Exploring a minibinder's interface with a thioredoxin domain

The target is a thioredoxin domain-containing protein from Polynucleobacter: MKKLLLLISLMCIFIQSGLAQNNSIKNYQKGDWKAVTKPYVGQAVVIHFWGVTCAPCAKEMPQWGKFLAQNKNAKVIFIQVDDVSPDSASKMMSSGGLAGANAYTLASPFDDALRYEIDAKWRGETPMTLLIDKNGKVIRKTGTMDFDKLKQWYLVST

The starting binder has 85 residues: PRSRLARLALEFYEENKAYLEEYRRADAEDDFEAADATQEEINRRRDAYFARGGLSDDYEFKQRQQFSQYFFNIDFDPSALRAAA

Predicted complex (target, then binder):
């Protein structure tokens, strides 16, 4: 009986851990930019800034999911920037086919200093996407994405 | 139905039409240097426009978020903006 109770307890822990892994959205704090981008030095990476309360962001989200499904090697980081619950951000990403994507939510105020560390010219418009090629050249795309052009950029930038 | 934000966006569009049209040309042609430079000029003009209106920092931030929806989105249509204003 003691071994059976231990096995049931281990199964419960295992089930809880599995459920938590479906929603691994990380916190982004002011000062984190270097840590977030450093693993991708020498590679093409796409960094997409969006918000739950941003209507064109919400409309576009399924196209991001489709892009990643069709381009499995693409390195895309999603950073949600409006002040909503993490559950709201996670649900919107999941509904767009982005469950388990490389994602962050802000754990710091969305202020001038935070935007400046990311891109000095960014005034907080969303959606906003940084396209960083393997040589570190940055293209800022403000507004919704042309996903055919994104695919072309990614193919030549890797 | 009319929207105050759409009226402000239409006024800004008409005052800055040449810059907004250049941005869309540059973006459509993948002229990233021109698109970036033109967007910076549009942003300076938007900030000045909001300052003339005496808008609060919180309201101005929400207006900036919504202005990208009128100008920088792939489906931007001036006719729809005029209808909403």

The site includes a target strand carrying I139, R140, K141 and T142, a loop with K121, R123 and E125, and a helix bearing K149. All structures and binding outcomes here are computed, not measured. Each round modifies the working design, the best so far, and is compared with it.

Round 1. If we swap in F32W and E40D, both in binder helix 2, does the binder hold on any differently? Prediction: yes, it holds better. W32 keeps phenylalanine's packing on target I139 and also reaches K141. E40 only packed on target K121, whereas the shorter D40 adds salt bridges to K121 and R140. Either change could be responsible, and both enter the working design.

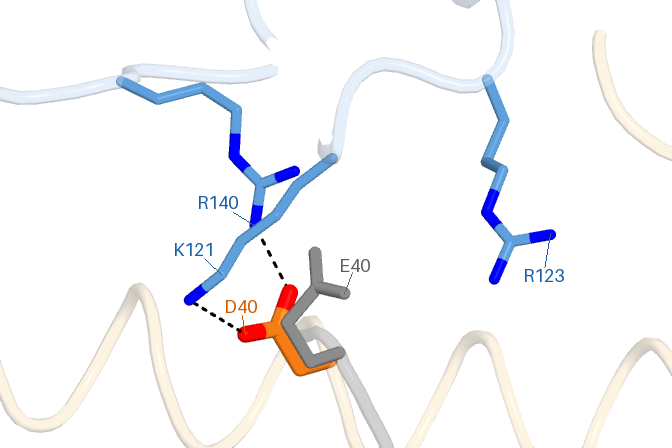
E40D beside target K121, R123 and R140, with the old side chain gray, the new one orange and target residues blue. Dashes in these pictures mark polar contacts in a single prediction; the text counts only contacts that most of the models share.

Round 2. Does N43H, in helix 2, make the association less stable? Prediction: yes, less stable. N43 only grazes target R123 and E125. Histidine hydrogen-bonds to E125, but binder Q39 stops packing on target T142, so the larger ring may disturb the neighboring fit.

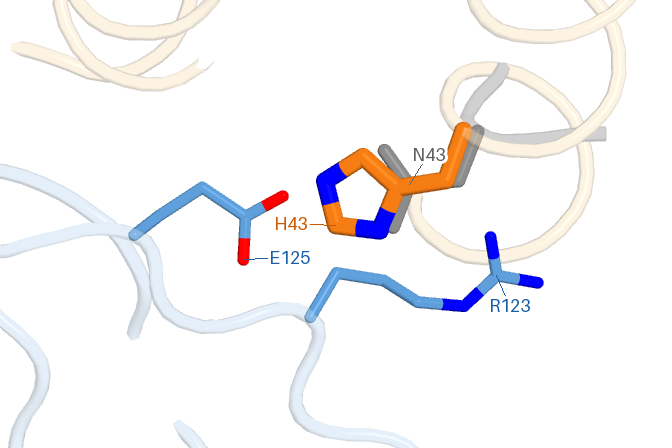
N43H with target R123 and E125.

Round 3. How would you characterize N43H together with R64I in helix 3? Prediction: greatly impaired binding. H43 now packs on target R123 and E125 and hydrogen-bonds to E125 and the K121 backbone. Binder R64 brushed R123 and E125, while I64 finds no lasting contact. The pair fares worse than N43H alone, which points toward R64I.

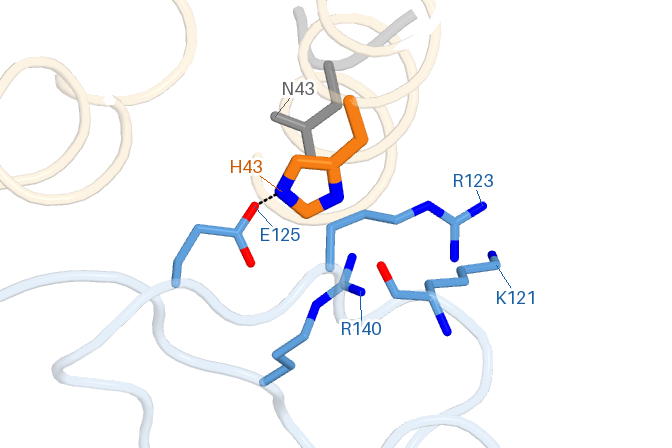
N43H among target K121, R123, E125 and R140.

Round 4. Would you expect D36A, in helix 2, to make a better or a worse binder? Prediction: neither; it stays comparable. Salt bridges to target K121 and R140 give way to a backbone hydrogen bond with R140. Binder W32 gains packing on target M145, perhaps compensating, though several polar links to K149 go. D36 stays.

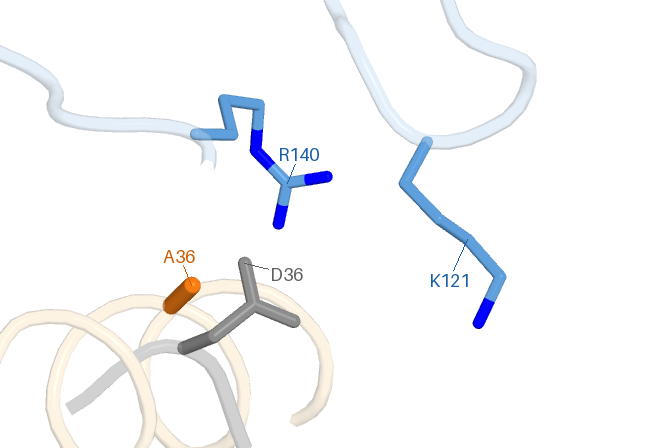
D36A with target K121 and R140.

Round 5. Is R46I, in helix 2, beneficial, detrimental or neutral? Prediction: neutral. Arginine forms a salt bridge with target E125 but sits near the like-charged R123. Isoleucine has neither interaction, so the lost attraction and repulsion may cancel. R46 stays.

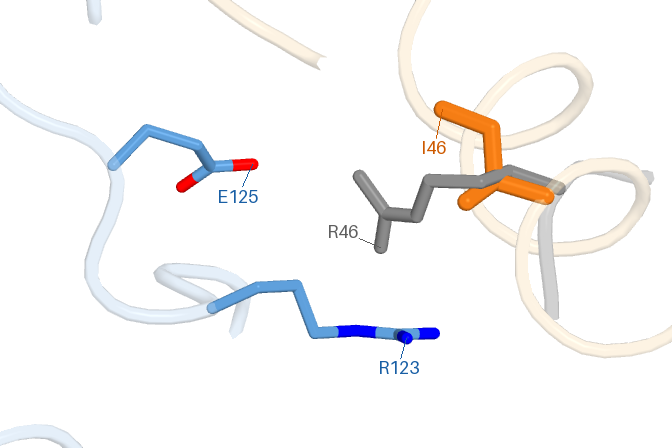
R46I with target R123 and E125.

Round 6. With A28R in helix 1 and R64H in helix 3, does the binder's grip change? Prediction: yes, it loosens. Position 28 keeps its backbone hydrogen bond to target K149, and histidine skims R123 and E125 much as arginine did. These contacts do not explain the decline.

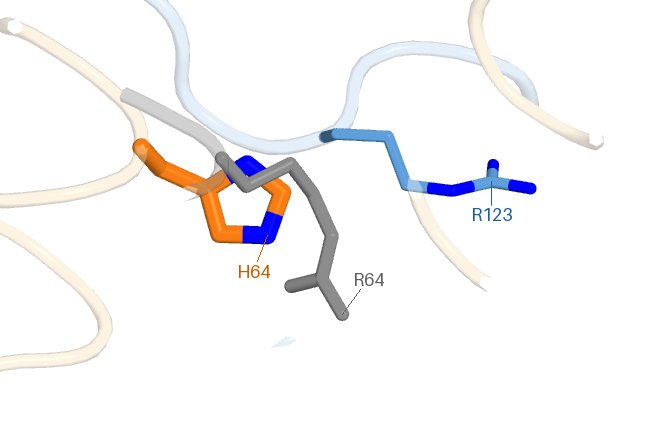
R64H beside target R123.

Round 7. Do D36N in helix 2 and Q69V in helix 3 destabilize the association? Prediction: yes, greatly. Uncharged N36 hydrogen-bonds and packs with target R140 but loses the salt bridges to it and K121. The shorter V69 gives up glutamine's packing on target P56, and the binder shifts position. Since D36A was tolerated, Q69V is a plausible culprit, though it is not tested alone.

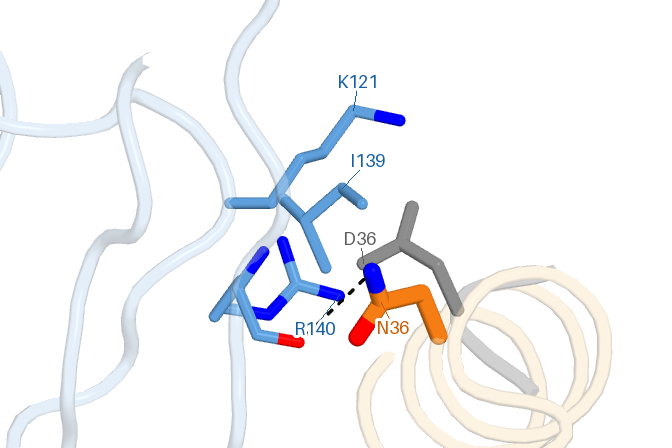
D36N with target K121, I139 and R140.

Round 8. What is the binding outcome of R64I by itself? Prediction: greatly impaired binding. Isoleucine here packs on target R123 and E125, which arginine scarcely touched, while binder N73 loses its packing on target T144. The local contacts hardly explain so large a loss, but this change alone could account for round 3.

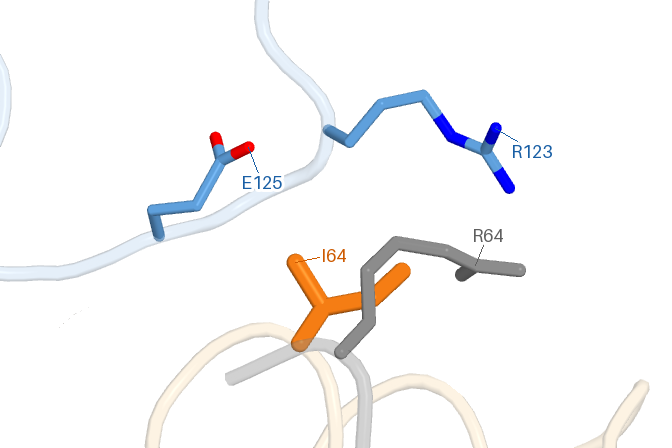
R64I with target R123 and E125.

Round 9. Does W32Y, in helix 2, give a better or a worse binder? Prediction: a worse binder. Tyrosine still rests on target I139 but no longer on K141. Tryptophan's broader ring system probably covers this surface more fully.

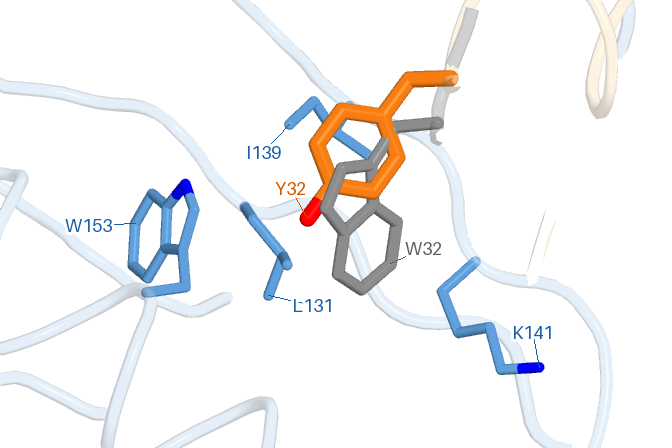
W32Y among target L131, I139, K141 and W153.

Round 10. Which label fits D30G, in the loop between helices 1 and 2: beneficial, detrimental or neutral? Prediction: beneficial. Glycine surrenders aspartate's packing and salt bridge with target K149. However, binder W32 trades target I139 for M145 and K149, and binder Y23 hydrogen-bonds to the T142 backbone. A smaller, more flexible loop residue may let the tryptophan settle into its largely hydrophobic pocket. D30G joins the working design.

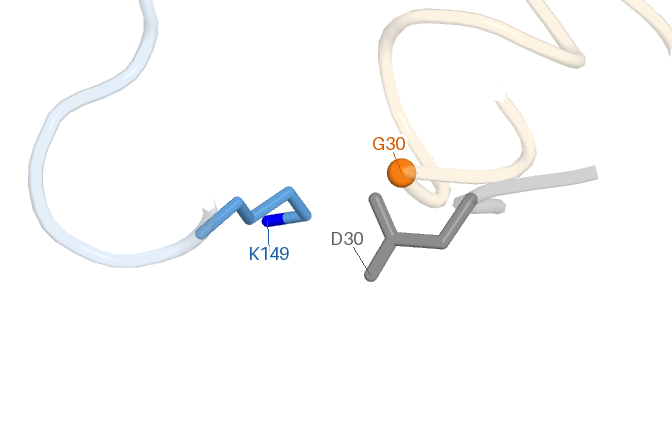
D30G beside target K149.

Round 11. If we introduce Y23W in helix 1 and Q65S in helix 3, does the binder hold differently? Prediction: yes, far more weakly. Tryptophan lacks the hydroxyl and loses tyrosine's hydrogen bond to the target T142 backbone. Serine seems too short to replace glutamine's packing on target E125 and hydrogen bonds to the G124 and T126 backbone. Either loss could matter.

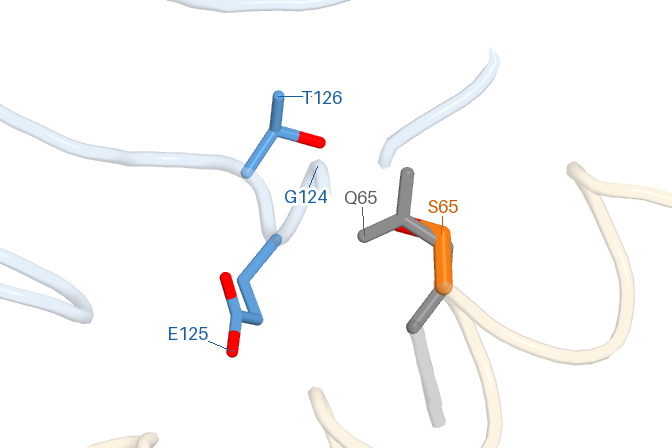
Q65S with target G124, E125 and T126.

Round 12. Do W32Y in helix 2 and F72R in helix 3 make the association less stable? Prediction: yes, much less stable. In the working design, W32 nestles among target L131, K141, M145, K149, L150 and W153, and F72 lies on T142. The variant cannot be placed reliably, so its contacts are unknown. W32Y was unfavorable earlier, but the share due to F72R is unclear.

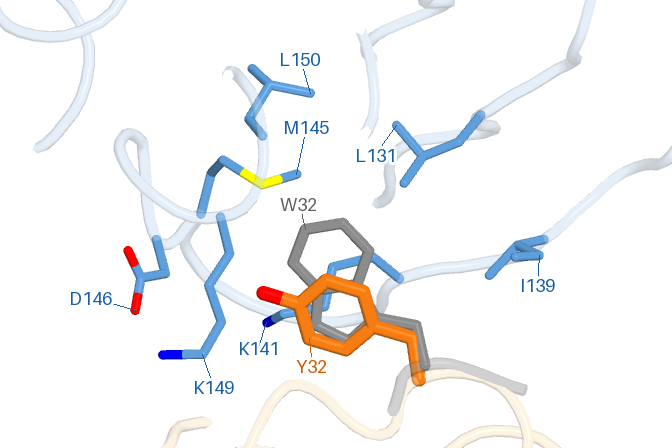
W32Y with target L131, I139, K141, M145, D146, K149 and L150.

Round 13. How would you describe the effect of S68E in helix 3 with D75L in the following loop? Prediction: impaired binding. S68 packed on target E125, whereas glutamate forms a salt bridge with R123. Leucine drops aspartate's faint contact with target K59. Binder R46 loses its bridge to E125 and Q65 its bond to the G124 backbone, so rearrangement along this loop may outweigh the new charge pair.

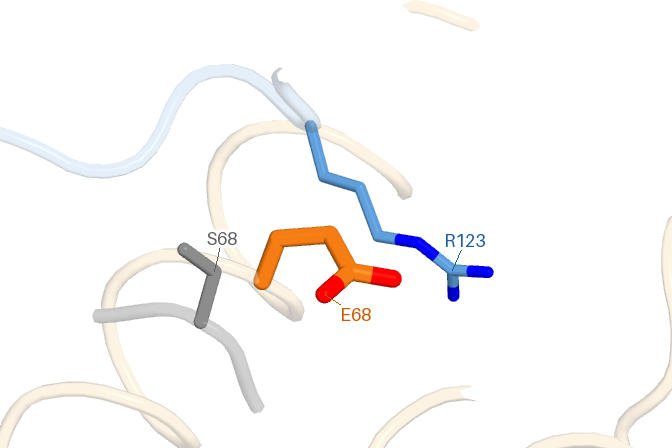
S68E beside target R123, with the old binder overlaid on the new pose.

Round 14. Does E29A, in helix 1, leave us with a better or a worse binder? Prediction: neither; it stays comparable. Both side chains only graze target K149, suggesting that this charge contributes little. E29 stays.

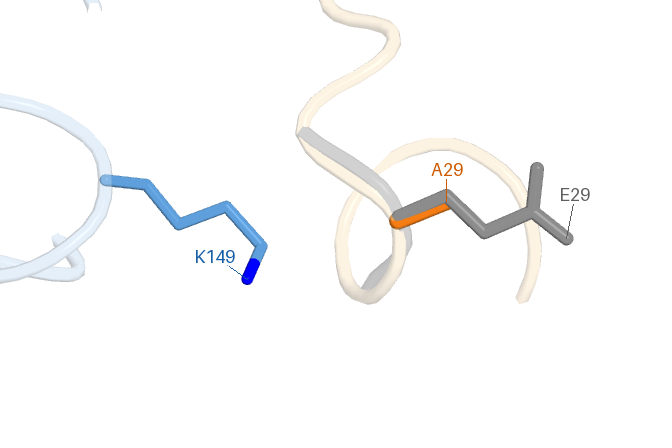
E29A beside target K149.

Round 15. Would you call Q39E, in helix 2, beneficial, detrimental or neutral? Prediction: beneficial. Glutamate retains glutamine's packing and hydrogen bond with target T142, and adds packing and a salt bridge with R140. Binder D36 and F72 also gain backbone hydrogen bonds with the target strand. Adding a complementary charge without changing shape probably explains the gain, and Q39E is kept.

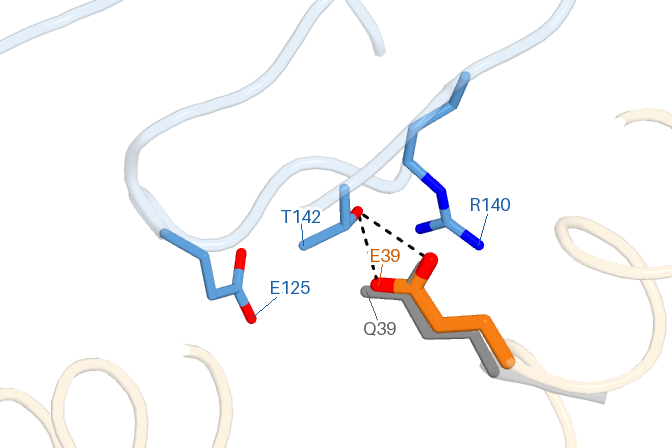
Q39E with target E125, R140 and T142.

The best design carries D30G, F32W, Q39E and E40D, and is predicted to bind far better than the start: PRSRLARLALEFYEENKAYLEEYRRADAEGDWEAADATEDEINRRRDAYFARGGLSDDYEFKQRQQFSQYFFNIDFDPSALRAAA

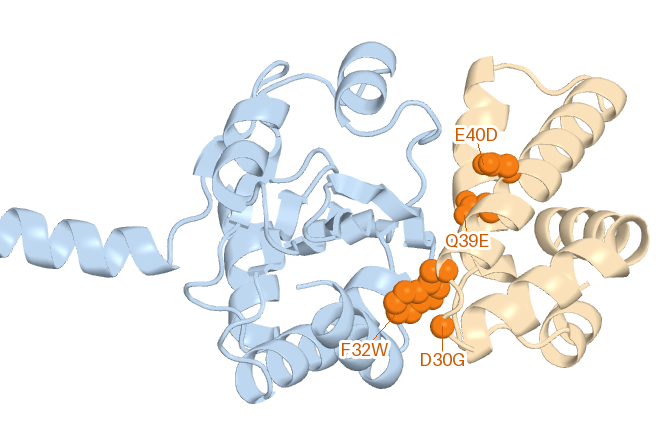
The final complex, target pale blue and binder pale orange, with side chains that differ from the start as orange spheres.

For this target, the predictions favor tryptophan at binder position 32, filling the pocket around target L131, M145, L150 and W153, with glycine nearby at 30. They also favor an acidic face on helix 2, with E39 against target R140 and D40 against K121 and R140, although D40 is only introduced alongside W32. The charges at binder positions 29, 36 and 46 each appear dispensable.

The modelled interface also uses binder Y23 and Q65 for hydrogen bonds to the target backbone, Q69 for packing on P56 and F72 for packing on T142. These are worth preserving, though the evidence comes from paired changes. Keep arginine at 64 despite its modest contacts, and avoid isoleucine there, histidine at 43 and tyrosine at 32. Beside the target's R123 and E125, the predictions give no reason to seek extra contacts at the expense of the existing fit.